# Fitting a nanobody to a helical face of FliS

A methionine, flanked by other nonpolar side chains and bordered by charged ones, marks the site that this nanobody covers on the flagellar secretion chaperone FliS from Gemmatimonadota. However believable they look, the structures and binding effects described here are all computed, and none has been measured.

Target sequence: MSYATQASTYREMEVLSASPGQLVVMLYDHLLVALRRTHIAMEAHNPELRSSHLDRARLVITELLATLDREAGGEVAENLSALYTFFFTELVDLGLHPDVVRLGRVTAMVTDLRDAFAQASGVGLQSVAS

Starting nanobody: QVQLVESGGGSVQAGGSLRLSCAASGYTGRIIATAWFRQAPGKGDERVAVIFPLVNLTNYADSVKGRFTISQDNAKNTVYLQMNSLKPEDTALYYCASEDRDDGGRSERNWGQGTQVTVSS

A model of the two together, with the target as the first chain:
């Protein structure tokens, strides 16, 4: 999947003061913050904070899903939807069955995706090319 | 019951190339991520590359960027690691791992047995 294809899938969010690629990276960063806070809440044995941060994480995923242009994005948008749905489902399961190791795997996957997307899109690193 | 089998390891001189394969069999409906790890003698595991098949996005450890390329062949349910410009410090047992969601509804990480790569100076 090319940089241009992924960037065009999120182009409508550009209106919010960032390029489409920058906005996706910002959403991933918000997701990672929520996941880290969930981890801290699990270590603190605080189910109320854990649930709150998981709710925030799932909300960010719904924002990612809502920004997909399924008509213009075609198969790429469908594949991204499936990937985000996987993460959403993982976080639902983690709310029911807290598991720091499983949360760590989700967090690592989101980190890898964030870095890969930022690298492929050139977001923030090559402001001239967007 | 996803099973991962690595192949393509061997011995090569510094500067050479090898291509590792990670073939998945069993249930292959939806693999979320496939990664290559390596373990050198006396060191911990290092994740060297990852691919997300649905979106064909990849990421690499800094130690291998520009030299290694991860790719996929969806028709064969196989992920490859092309290793170019090999160095003696690349000597390690290379493993692949996958994240998938089985029919029971929980995600699982599956591991391969590993394939040895030896790079001589």

Numbering runs sequentially along each chain and follows no antibody scheme. At the start, the nanobody's CDR2 lays Phe52 against target Met109, Asp112 and Leu113, while Ile32 of CDR1 meets target Phe86. Framework Arg47 forms a salt bridge with target Asp112, and CDR3 faces a charged patch of the target around Glu90, Asp93, Arg102 and Arg105. Each variant is made from, and compared with, the best design so far, called the parent.

## 1. E99D

E99D in CDR3 improves predicted binding. Like the glutamate before it, Asp99 forms a salt bridge with target Arg105 and touches Met109, while elsewhere binder Val55 loses contact with target Leu83. The contacts do not explain the gain, though the shorter acid may fit more easily against the helix. E99D is carried forward.

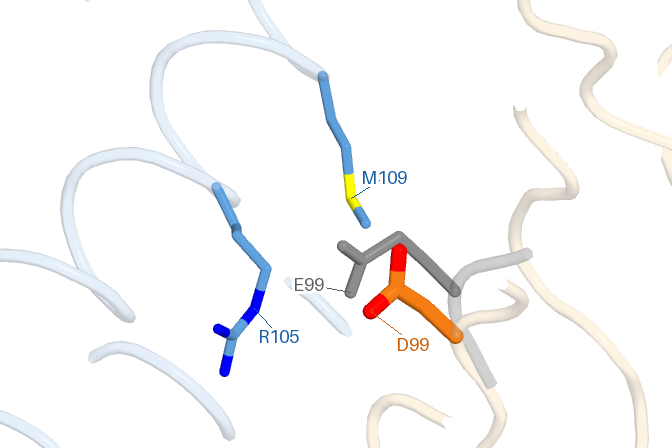
E99D beside target Arg105 and Met109, with the old side chain in gray, the new one in orange and target residues in blue. Here and below, any dashes link polar atoms that lie close in one sampled model; the discussion ignores those that don't recur across predictions.

## 2. R30T, L57Y and R109Q

With R30T, L57Y and R109Q, one in each CDR, the variant is far less likely to bind, by the model. In the parent, Arg30 touches target Ala82, Leu57 lies against target Leu113 and Ala116, and Arg109 rests on target Arg105. The variant cannot be placed reliably, so its contacts are unknown and no single substitution can be blamed.

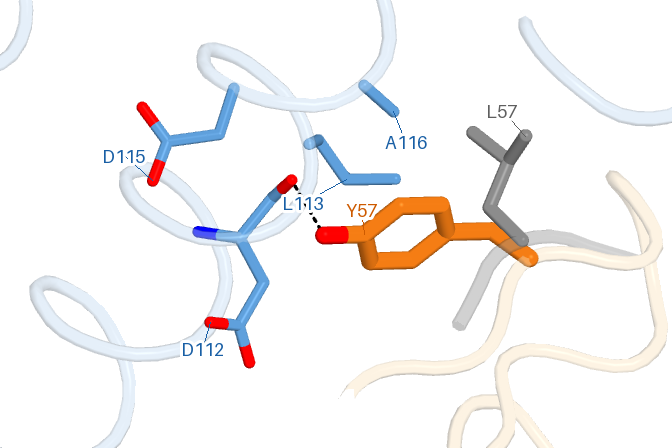
L57Y near target Asp112, Leu113, Asp115 and Ala116.

## 3. L54V

Predicted binding falls sharply with L54V in CDR2. Binder Leu54 rests against target Asn79 and hydrogen-bonds to it through the backbone, whereas the variant has no dependable position. Valine has the same backbone groups, so its shorter reach or its branching next to the main chain may be responsible.

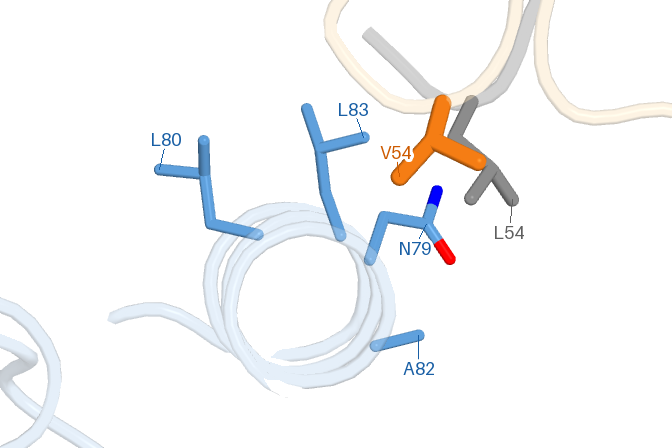
L54V, laid onto the parent's pose, with target Asn79, Leu80, Ala82 and Leu83.

## 4. L54A

L54A also greatly reduces predicted binding. Only a methyl group remains where leucine met target Asn79, and the model finds no convincing arrangement. Alanine is unbranched, which suggests that the loss of leucine's bulk and shape matters more than branching alone.

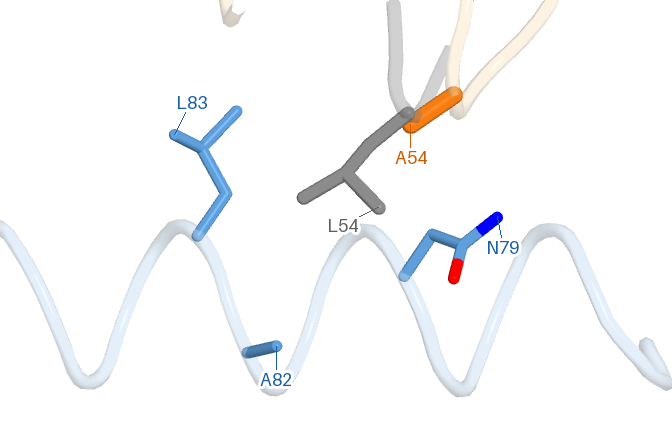
L54A beside target Asn79, Ala82 and Leu83.

## 5. L54I, L57W and S107L

Combining L54I and L57W in CDR2 with S107L in CDR3 makes binding far less likely, by the model. Isoleucine reshapes the side chain at target Asn79, tryptophan adds bulk near target Leu113 and Ala116, and leucine removes the hydroxyl of Ser107, which hydrogen-bonds to target Glu90 and Arg102 in the parent. Any of these could contribute, and the modelled complex is too uncertain to say more.

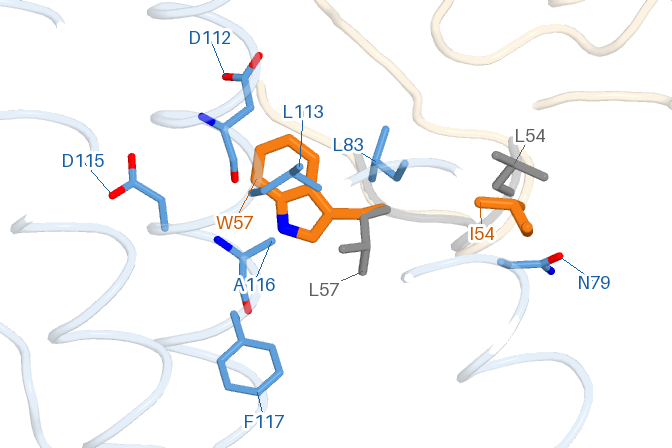
L57W and L54I, laid onto the parent's pose, with target residues including Asn79, Leu113 and Ala116.

## 6. R109W

R109W in CDR3 strongly reduces predicted binding. Binder Arg109 lies against target Arg105 despite their like charges. Tryptophan removes that repulsion and could in principle stack on an arginine, yet the variant settles into no clear pose. Its rigid ring may be too bulky for a place that accommodates a flexible chain.

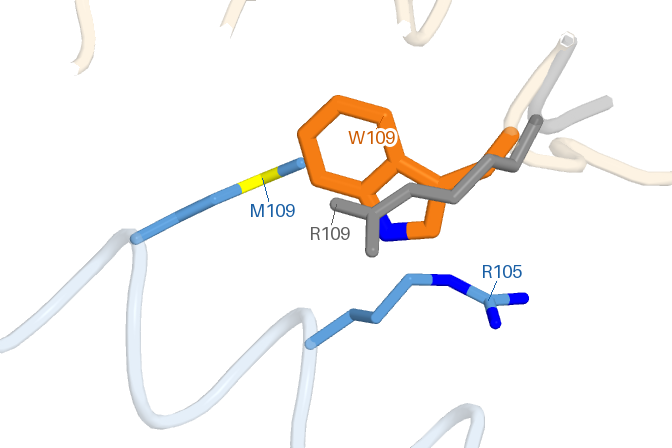
R109W, laid onto the parent's pose, beside target Arg105 and Met109.

## 7. T34I, N56G and R109Q

The variant carrying T34I, N56G and R109Q is less likely to bind, by the model. Binder positions 34 in CDR1 and 56 in CDR2 make no lasting target contact before or after. Gln109 still touches target Arg105, now without the charge repulsion. The contacts leave the decline unexplained, although an effect on loop shape or flexibility is possible.

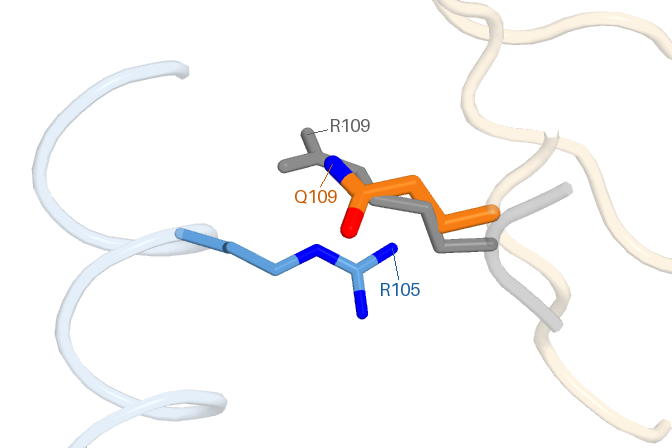
R109Q next to target Arg105.

## 8. L54T

L54T leaves predicted binding much reduced. A small, polar, branched side chain replaces the leucine at target Asn79, and no trustworthy complex results. Together with valine and alanine, this suggests that the current parent depends on leucine's longer nonpolar side chain.

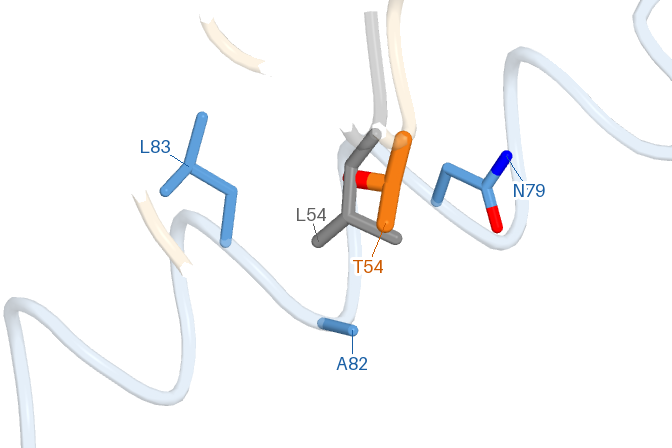
L54T with target Asn79, Ala82 and Leu83.

## 9. N59I

By the model, N59I in CDR2 makes the nanobody far less likely to bind. Binder Asn59 touches target Asp112 and hydrogen-bonds to it, while the variant's placement is unresolved. Isoleucine's side chain cannot donate that bond, and a hydrocarbon is probably a poor neighbor for the carboxylate.

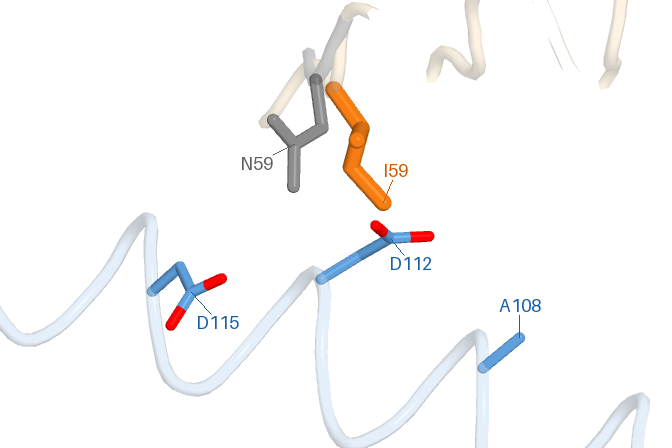
N59I, laid onto the parent's pose, near target Ala108, Asp112 and Asp115.

## 10. A33T

Predicted binding improves with A33T in CDR1. Alanine only grazes target Met109, whereas the larger threonine sits against it, plausibly filling a small gap. The gain comes even though binder Asn59 loses its close packing with target Asp112 and binder Asp99 loses its salt bridge to target Arg105. A33T joins E99D in the parent.

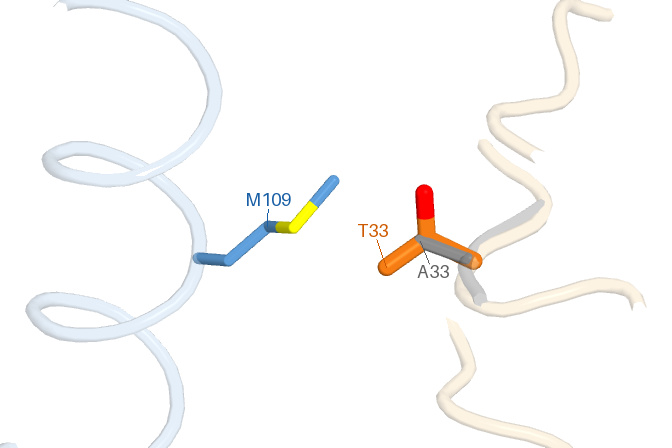
A33T beside target Met109, with the old binder laid onto the new pose.

## 11. N56R

N56R in CDR2 brings a large drop in predicted binding. Asn56 has no persistent target contact, and arginine merely brushes target Thr5 and Val76. Meanwhile binder Phe52 loses target Leu83, and binder Arg101 loses its salt bridges to target Glu90 and Asp93. The long, charged side chain seems to disturb the wider interface while adding little.

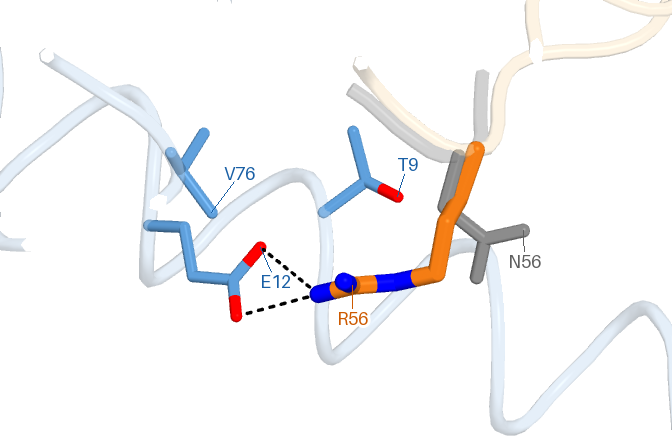
N56R with target Thr9, Glu12 and Val76.

## 12. L57I

With L57I in CDR2, the nanobody is more likely to bind, by the model. In this parent Leu57 scarcely reaches target Leu113, but Ile57 nestles against both Leu113 and Ala116. The two side chains are equal in size, so isoleucine's shape appears to suit this nonpolar patch better. The substitution is kept.

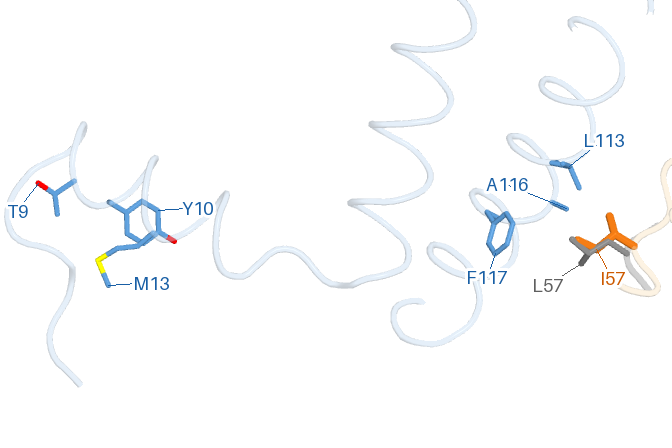
L57I among target residues including Leu113, Ala116 and Phe117.

## 13. G29E, D100Y and D102N

Together, G29E in CDR1 and D100Y and D102N in CDR3 improve predicted binding. None of these positions holds a target contact before or after, but other CDR3 contacts change. Binder Arg106 gains packing and a salt bridge with target Asp93, plus a hydrogen bond to His97. Binder Arg101 gives up target Thr89 and its salt bridges to Glu90 and Asp93.

The effect is probably indirect, through loop shape or charge, and cannot be assigned to one substitution. All three are carried forward.

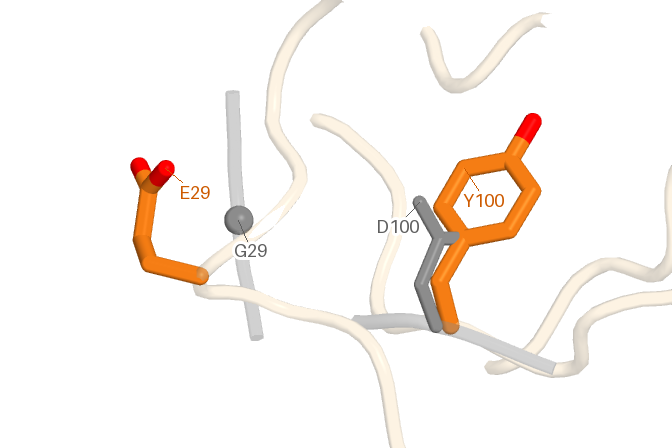
G29E and D100Y, with the old binder laid onto the new pose and no target residue close enough to draw.

## 14. D99Q

D99Q reduces predicted binding severely. The parent's Asp99 touches target Met109, while the variant cannot be positioned with any certainty. Glutamine is both longer and neutral. Since glutamate also fares worse than aspartate here, length is a likely factor, though charge may contribute.

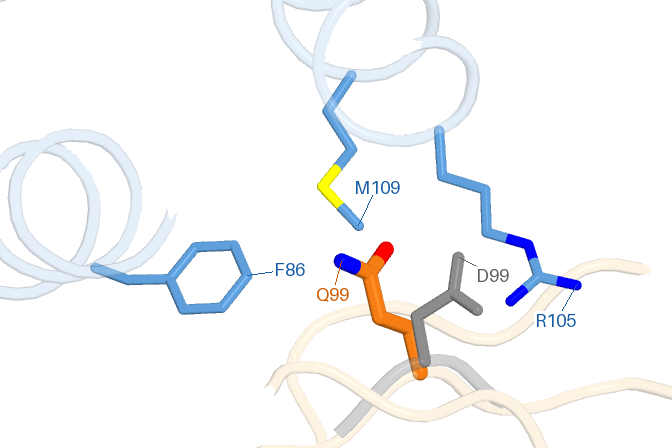
D99Q, laid onto the parent's pose, with target Phe86, Arg105 and Met109.

## 15. R30N, T34I and G104L

Predicted binding is essentially unchanged by R30N and T34I in CDR1 with G104L in CDR3. Neither the old nor the new residues engage the target consistently, which fits the neutral result. The parent stays as it is.

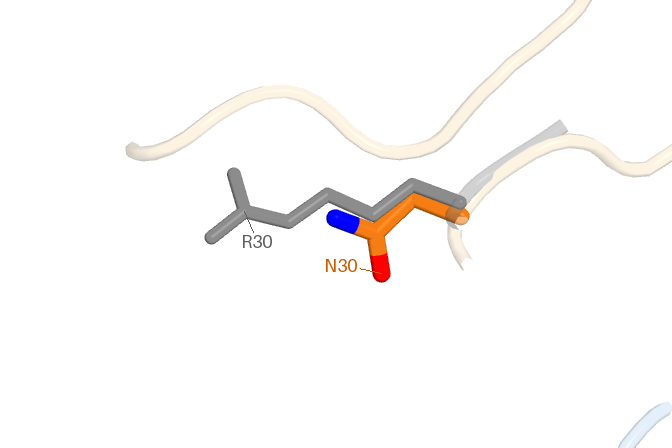
R30N, with no target residue near enough to draw.

## 16. R106P

R106P in CDR3 leaves the nanobody about as likely to bind, by the model. Arg106 has a salt bridge to target Asp93 and a hydrogen bond to His97, but also lies against the like-charged target Arg102. Proline keeps only the contact with Arg102. Relief from repulsion or a stiffer loop may offset the lost bonds, or those bonds may be worth little. Arg106 is retained.

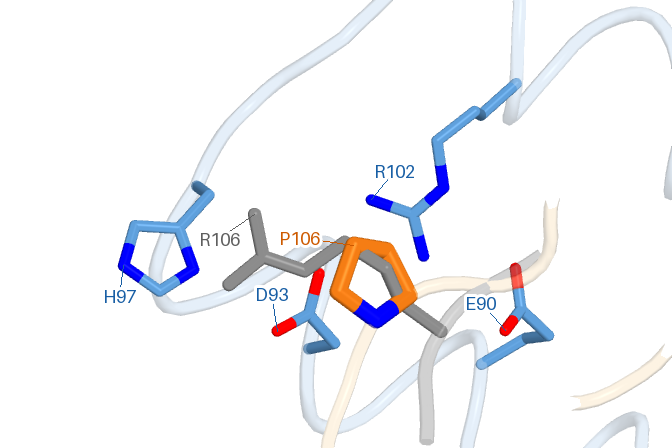
R106P near target Glu90, Asp93, His97 and Arg102.

## 17. L54T, R106W and S107H

The combination of L54T, R106W and S107H reduces predicted binding. Here Thr54 preserves both the contact and the backbone hydrogen bond with target Asn79, so these do not strictly require leucine. Trp106 loses arginine's hold on target Asp93, His97 and Arg102.

Like serine, His107 touches target Phe86 and hydrogen-bonds to Glu90. It adds packing against target Glu90 and Arg105 but loses the backbone bond to Glu90. The three effects cannot be separated, and the variant is set aside.

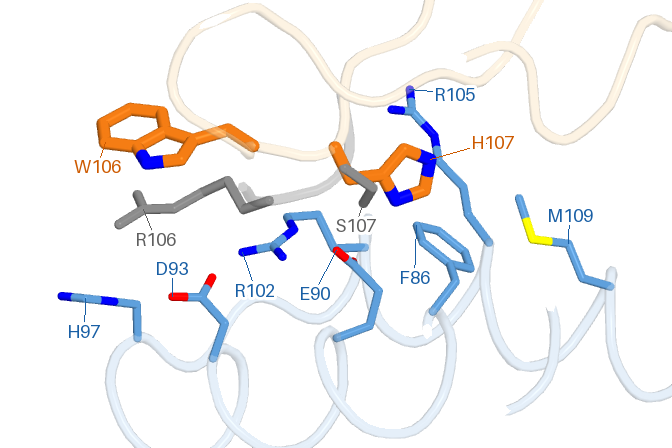
S107H and R106W with target residues including Phe86, Glu90, Asp93 and Arg105.

## 18. D99E

D99E, a return to the starting residue, makes binding far less likely, by the model. Glu99 keeps the contact with target Met109 and regains the salt bridge to Arg105, but the nanobody shifts and its Ile32 loses target Met109. The longer side chain apparently makes its ion pair at the expense of the surrounding fit.

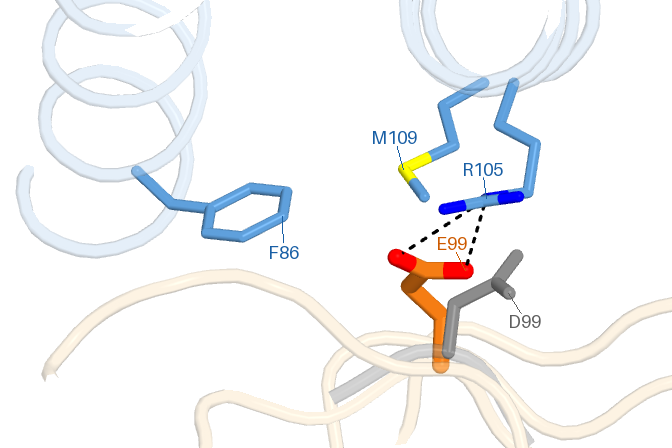
D99E beside target Phe86, Arg105 and Met109.

## What FliS wants from a binder

The best design is variant 13, which carries G29E, A33T, L57I, E99D, D100Y and D102N. Its predicted binding is greatly improved over the start, and its interface is modelled with confidence.

Final sequence: QVQLVESGGGSVQAGGSLRLSCAASGYTERIITTAWFRQAPGKGDERVAVIFPLVNITNYADSVKGRFTISQDNAKNTVYLQMNSLKPEDTALYYCASDYRNDGGRSERNWGQGTQVTVSS

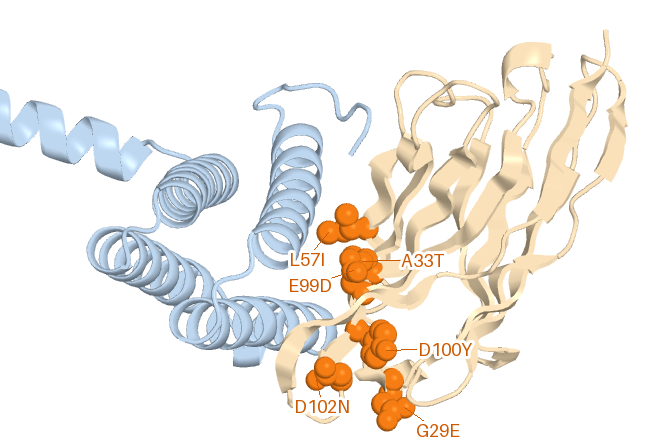
The whole final complex, with the target in pale blue, the binder in pale orange and side chains that differ from the start as orange spheres.

The predictions favor a close fit over the target's nonpolar residues. Binder Ile32, Thr33, Phe52 and Asp99 gather around target Met109, and binder Ile57 meets target Leu113. The gains traceable to single substitutions are all modest changes of shape here: threonine over alanine at 33, isoleucine over leucine at 57, and a short aspartate at 99.

Around this center, the model prefers leucine at binder position 54, against target Asn79, and a hydrogen-bonding asparagine at 59, facing target Asp112. Binder Arg47 also pairs with Asp112, and binder Ser107 bonds to target Glu90, although neither is tested alone. Loop positions away from the target can matter too, as the joint change at 29, 100 and 102 suggests.

The predictions argue against smaller side chains at binder position 54, longer ones at 99, arginine at 56, isoleucine at 59 and tryptophan at 109. Salt bridges alone are a poor guide on this surface: the one from binder Arg106 can go with little predicted cost, while the one regained by Glu99 accompanies a large predicted loss.